# A minibinder against a staphylococcal GAF domain-containing protein

The target, a GAF domain-containing protein from Staphylococcus: MNQIDFSQHDYQDEIDRIRHEYEFDFAGIALPSEDHVGTKIKWRYVSGNLNERYQRIVLRHGHGVAGNVMKTGKPMVIPDTTHHEIQSSLFNFPILMSEQITALIAIPLWHNHRVKGVLLLGQRNQKPLPQIARDLSLIKGIGGLTSEDKVML

The starting binder, 63 residues long: MEKIITLEELDKLGDKYSANDIFKTVKILKKNGFSDKEIEKKLTDYLRNFFPDEFKDYKVKLQ

A model of the two together, with the target as the first chain:
């Protein structure tokens, strides 16, 4: 019997390939786990990171980019983080601060109708989001996770 | 019991907790009209929520 254990899968090669293929400066996968307080979300895999500060970030449901996407099950697209309203809210988005992200797409990663992770793709230095990368269907699978809740097309 | 940390003390920790980015954000908030008290609350919440292992018992003062 072959069961997918998302906590044991090594996503590093997949995220490196996605970052390169879609020409992003940064890519990250956030995965949930449980601790004594409840669900904890951490950036478990990163590509193109400027430093290791992402490792210290702890996210809870509804907090930060990944916590928001986990809570809503909806993609988050910020085409320009240098906009006034985003800049005033940077304390809500620690990954944007630590990785100097100026544009991002963050998508939920689904398994069995549950959001099991978040993929973030980011640009720096006001580089725009690639048009093709906004087609979330192009990101079909990451270690058994999908970008869509339902595959019945 | 809450412990106090100042921006000067946070700066001494270096970029481990994005100190330079914190200072830039504080400057933006002041420019946008937030009071010192409002900024202290935002920064306190930021450290407690996102770096609880180190800062769950801390309160930020700007001075």
């Amino acid at each position: 019997m072959n069961q997918i254990d998302f906590s044991q899968h090594d996503y590093q090669d997949e995220i490196d390939r996605i970052r390169h293929e879609y020409e992003f400066d940064f890519a990250g996968i956030a995965l949930p786990s449980e601790d004594h307080v409840g669900t904890k979300i951490k950036w478990r895999y990163v590509s193109g990171n400027l430093n290791e500060r992402y490792q210290r970030i702890v996210l809870r449901h509804g907090h930060g980019v990944a916590g928001n996407v986990m809570k809503t099950g909806k993609p988050m697209v910020i085409p320009d983080t240098t906009h006034h309203e985003i800049q005033s809210s940077l304390f809500n988005f620690p990954i944007l601060m630590s990785e100097q992200i100026t544009a991002l797409i963050a998508i939920p990663l689904w398994h069995n109708h549950r959001v099991k992770g978040v993929l973030l793709l980011g640009q720096r230095n006001q580089k725009p989001l690639p048009q093709i990368a906004r087609d979330l269907s192009l990101i079909k699978g990451i270690g058994g996770l999908t970008s869509e809740d339902k595959v019945m097309l | 019991m809450e412990k106090i940390i100042t921006l000067e003390e946070l700066d001494k920790l270096g970029d481990k907790y994005s100190a330079n980015d914190i200072f830039k954000t504080v400057k933006i908030l002041k420019k946008n009209g937030f009071s010192d008290k409002e900024i202290e609350k935002k920064l306190t919440d930021y450290l407690r929520n996102f770096f609880p292992d180190e800062f769950k018992d801390y309160k930020v003062k700007l001075q």

The target site combines a helical surface, including H84, Q87, S88, F91, P94 and M97, with a stretch running from R53 and R56 into the loop at I57, V58 and L59. The binder lays its second and third helices against the former and meets the arginines largely through loops. Every structure and binding effect described here is computed, not measured.

## 1. Y17F

Y17F is predicted to bind more tightly than the starting binder. This loop residue rests against the target's R56 with or without its hydroxyl, while binder F50 picks up a contact with target G64. The ring seems sufficient, though the contacts do not clearly explain the gain. This candidate becomes the working design.

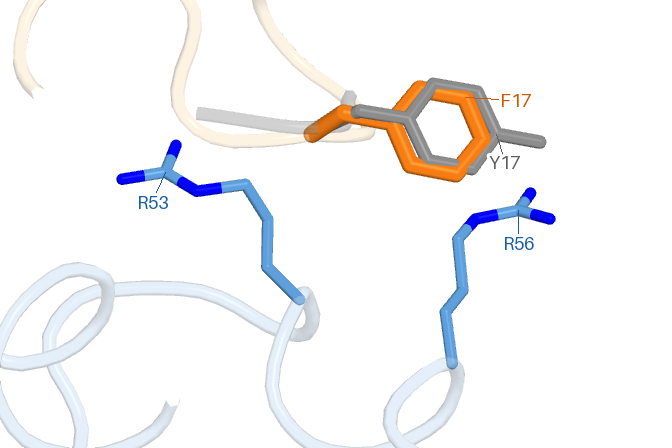
Y17F near target R53 and R56, with the old side chain gray, the new one orange and target residues blue. Here and below, any dashes link polar atoms that lie close in one sampled model; the text counts only contacts that most of the models share.

## 2. T25V

T25V leaves predicted binding about the same. In helix 2, threonine lies against the target's F91; valine, similar in shape but nonpolar, also reaches L90 and M97. Meanwhile binder N32 loses its packing against target H84, perhaps offsetting any benefit. The working design keeps threonine.

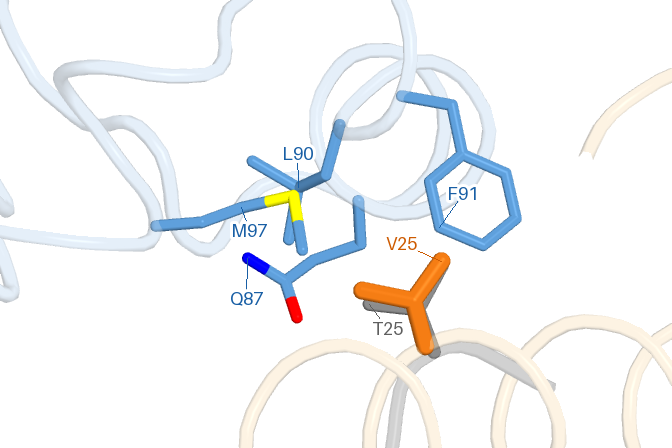
T25V with target Q87, L90, F91 and M97.

## 3. F50Y

F50Y is computed to be unfavorable. In helix 3, F50 nestles among the target's L59, H63, G64, N92 and P94 and makes a main-chain hydrogen bond to V58. Tyrosine keeps most of this and adds hydrogen bonds to the G64 and N92 backbone, while binder K42 gains contact with target F91. Those bonds may not repay the cost of burying a hydroxyl in a snug pocket, and F50 stays.

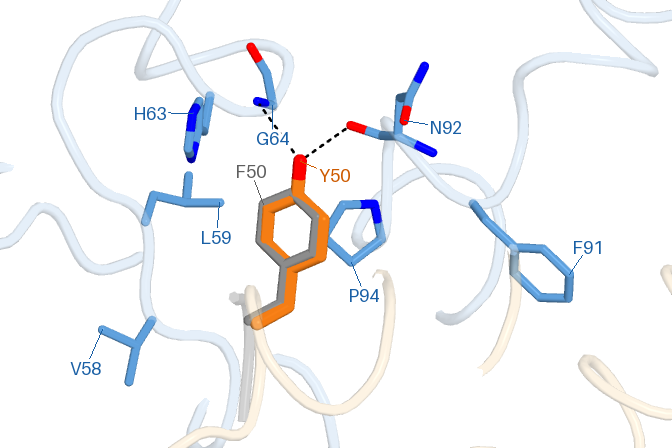
F50Y among target V58, L59, H63, G64, N92 and P94.

## 4. S18E

The S18E candidate is a poorer predicted binder and is set aside. The loop serine hydrogen-bonds to the target's R53. Glutamate might have paired with that arginine, but lies against target S98 instead, and binder K16 no longer sits close to the like-charged target R56. A longer side chain may simply fit this spot badly.

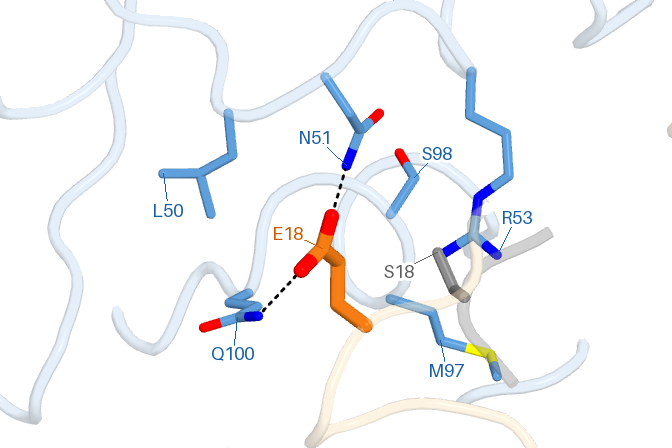
S18E near target R53, M97 and S98, with the old binder laid onto the new pose.

## 5. L43H

L43H is predicted to bind more weakly. Leucine in helix 3 presses against the target's F91, whereas with histidine the binder cannot be placed reliably. A polar ring probably suits this hydrophobic contact poorly, so leucine remains.

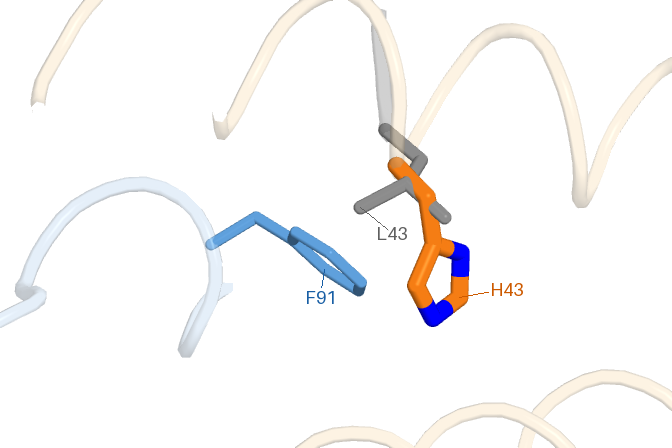
L43H beside target F91.

## 6. F50W

F50W is predicted to destabilize the complex severely. The phenylalanine fills the space between the target's L59, H63 and P94, and tryptophan yields no dependable arrangement. Taken with the tyrosine result, this suggests little room for anything larger. The working design is unchanged.

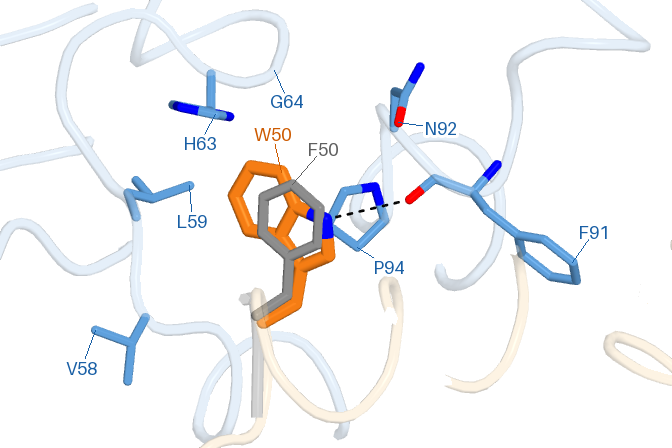
F50W with target L59, H63, G64, N92 and P94.

## 7. D21N/K42L/E54R

D21N/K42L/E54R is expected to hurt considerably and is dropped. Beforehand, D21 lies against the target's M97, K42 grazes F91, and E54 forms a salt bridge with R56; afterward, the binder's position is uncertain. Removing acids and adding an arginine near the target's own arginines could be costly, but no single replacement can be blamed.

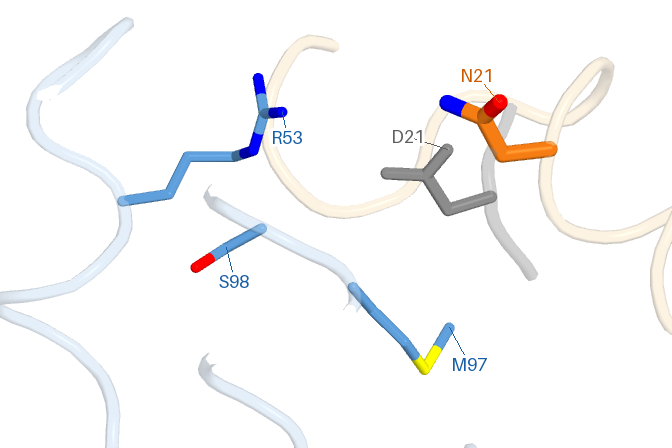
D21N near target R53, M97 and S98, with the variant laid onto the earlier design's pose.

## 8. E54Q

E54Q is predicted to weaken binding. The loop glutamate pairs with the target's R56, while glutamine, similar in size but neutral, finds no lasting partner. The charge appears useful in this version of the binder, and E54 is retained.

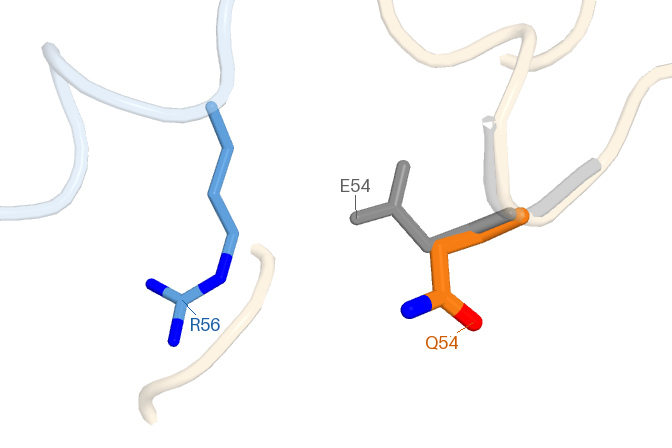
E54Q near target R56.

## 9. I22L/N32D/L43E

I22L/N32D/L43E gives a much poorer predicted binder and goes no further. I22 and L43 both contact the target's F91, while N32 touches H84 and hydrogen-bonds to S88. The candidate has no trustworthy binding geometry. A charge beside F91 is a plausible culprit, in keeping with L43H, though the replacements are not separated.

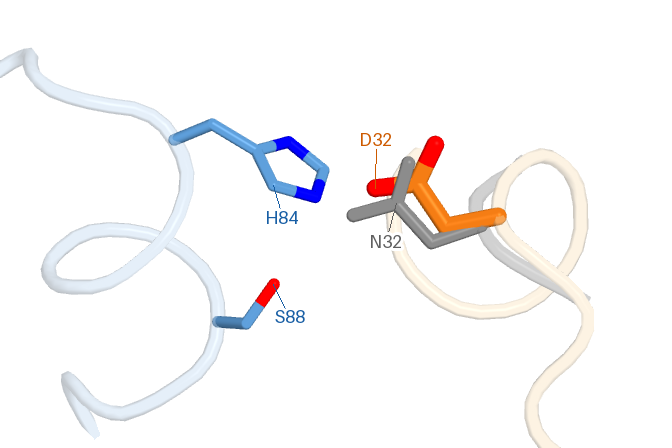
N32D beside target H84 and S88, with the variant laid onto the earlier design's pose.

## 10. L29A/F50I/E54Q

L29A/F50I/E54Q is computed to be strongly unfavorable and is discarded. It shortens the leucine covering the target's S88 and F91, removes the ring from the pocket by P94, and neutralizes the partner of R56. No clear placement emerges. E54Q alone costs less, so the hydrophobic replacements probably add to the damage.

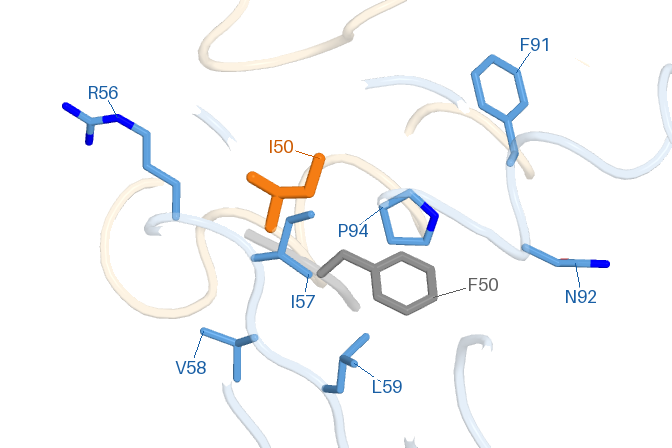
F50I among target V58, L59, N92 and P94, with the variant laid onto the earlier design's pose.

## 11. S18L/F50L/E54L

S18L/F50L/E54L is predicted to bind far more weakly. Leucines cannot reproduce the serine's hydrogen bond to target R53 or the glutamate's salt bridge to R56, and one may fill the F50 pocket less well than a flat ring. With the complex poorly defined, their shares are unknown. None is kept.

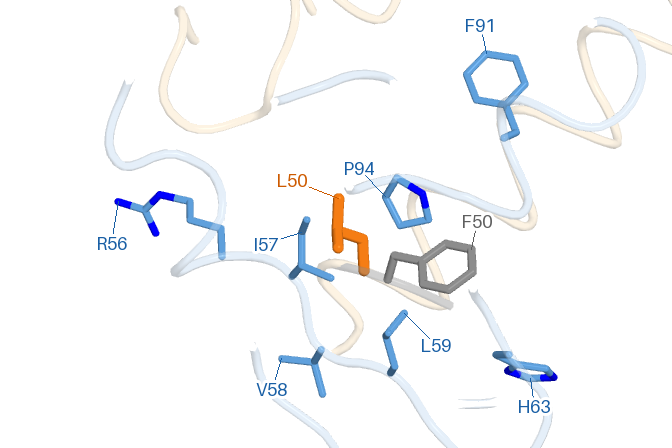
F50L with target V58, L59, H63 and P94.

## 12. Y46W

Y46W is expected to hurt a great deal. The helix 3 tyrosine spans the target's F91, P94 and M97, but with tryptophan no convincing complex is obtained. The bulkier ring probably cannot fit this surface, and tyrosine stays.

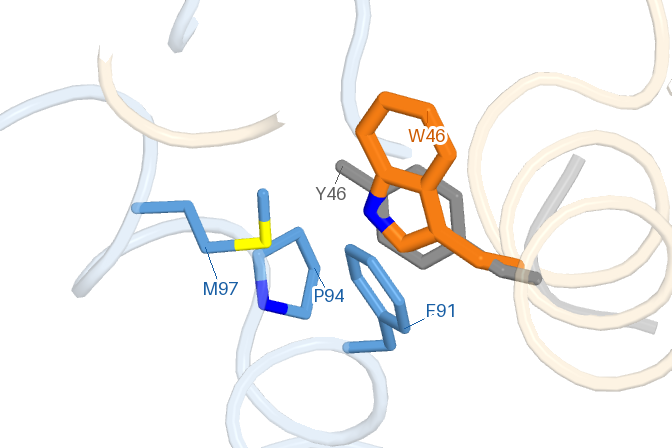
Y46W against target F91, P94 and M97.

## 13. D15A/V26I/F50L

D15A/V26I/F50L is predicted to destabilize the complex greatly and is not adopted. In the working design, D15 makes a backbone hydrogen bond to target R53, V26 contacts F91, and F50 occupies its pocket. The new binding mode is unresolved. Loss of the F50 ring is again suspect, although leucine is never tested there alone.

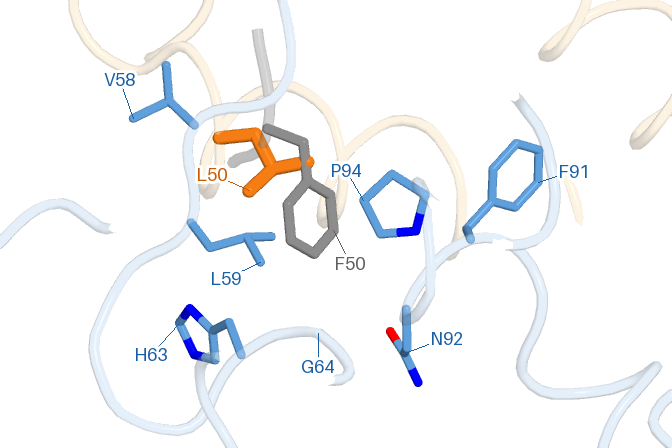
F50L among target L59, H63, G64, N92 and P94.

## 14. N32F

N32F is predicted to stabilize the complex. The helix 2 asparagine touches the target's H84 and hydrogen-bonds to S88. Phenylalanine gives up that bond but lies across H84, Q87 and S88. Polar residues also offer surfaces for packing, and covering them apparently outweighs the lost bond. The working design now carries Y17F/N32F.

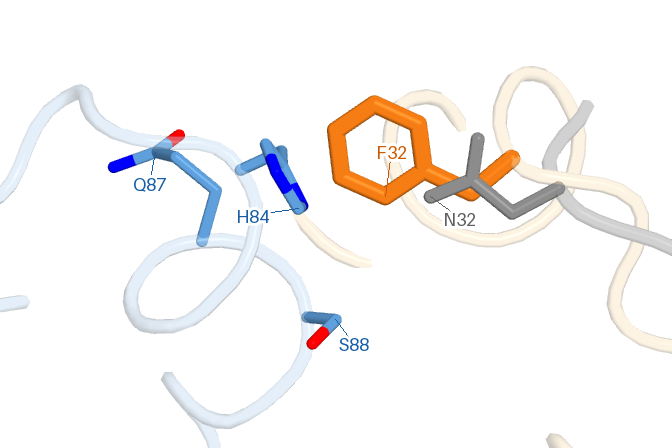
N32F against target H84, Q87 and S88.

## 15. L43V

L43V is computed to be roughly neutral. Valine contacts the target's F91 as leucine does, suggesting that nonpolar character matters more here than exact length. Leucine is kept.

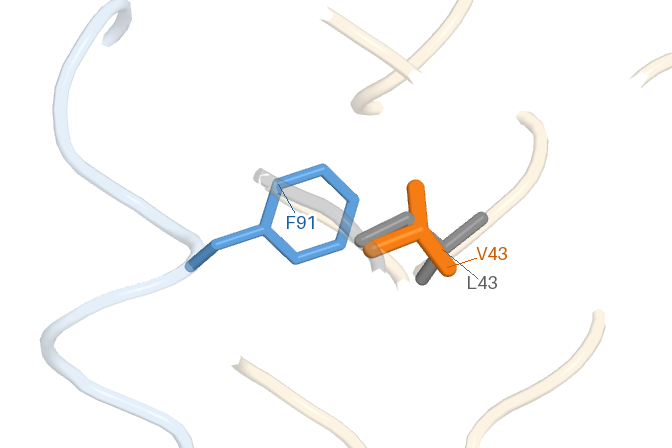
L43V beside target F91.

## 16. E8K/S18G/D21E

E8K/S18G/D21E is predicted to bind much more tightly. Position 8, in helix 1, has no persistent target contact either way. Glycine at 18 surrenders the hydrogen bond to target R53 and only brushes it. Glutamate at 21 retains aspartate's salt bridge to R53 and contact with M97, and adds a hydrogen bond to Q100.

The longer acid may reach better, and glycine may give it room, but neither is tested alone. Binder E54 also loses its salt bridge to target R56, so that pairing is not indispensable. All three replacements are carried forward.

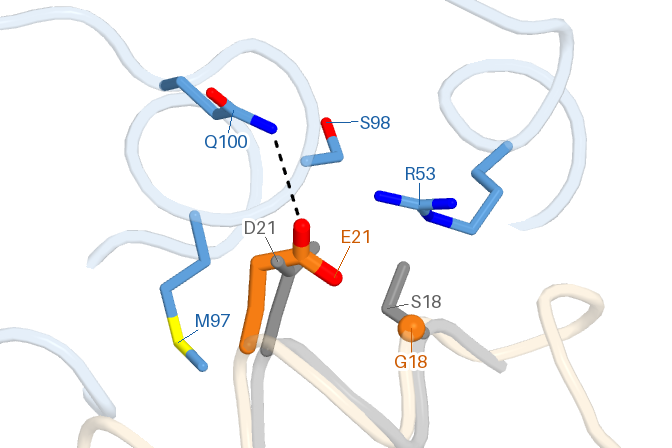
D21E and S18G with target R53, M97, S98 and Q100.

## The final design

The best design carries E8K/Y17F/S18G/D21E/N32F and is a far better predicted binder than the starting one, with a confidently modelled interface.

Its sequence: MEKIITLKELDKLGDKFGANEIFKTVKILKKFGFSDKEIEKKLTDYLRNFFPDEFKDYKVKLQ

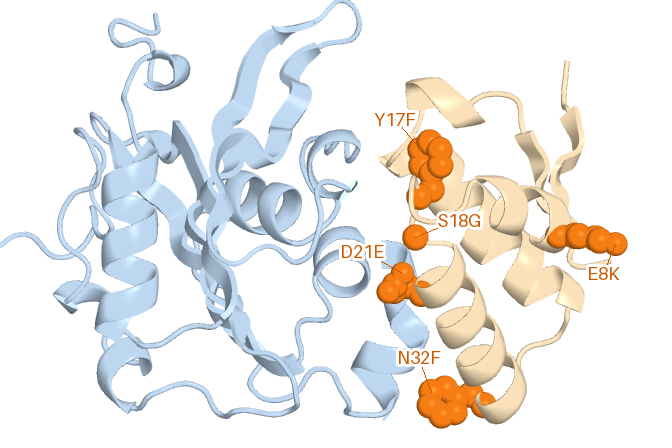
The final complex, with the target pale blue, the binder pale orange and side chains that differ from the start as orange spheres.

## What this target wants from a binder

The predictions favor a closely fitted, largely hydrophobic core. Binder I22, T25, L29, L43 and Y46 surround the target's F91, with Y46 extending to P94 and M97. Valine is tolerated at 25 and 43. Position 50 does best with phenylalanine, its ring between target L59, H63 and P94 and its backbone bonded to V58.

Around that core, they favor phenylalanine at 17 against target R56 and at 32 across H84, Q87 and S88. Glutamate at 21, reaching target R53 and Q100, belongs to the best combination, alongside glycine at 18 and lysine at 8. At 54, glutamate is preferred to glutamine, although its salt bridge is absent from the final model.

They argue against tryptophan at 46 or 50, tyrosine at 50, a polar side chain such as histidine at 43, and glutamate at 18. Aliphatic residues at 50 also look risky, on the evidence of combined replacements only.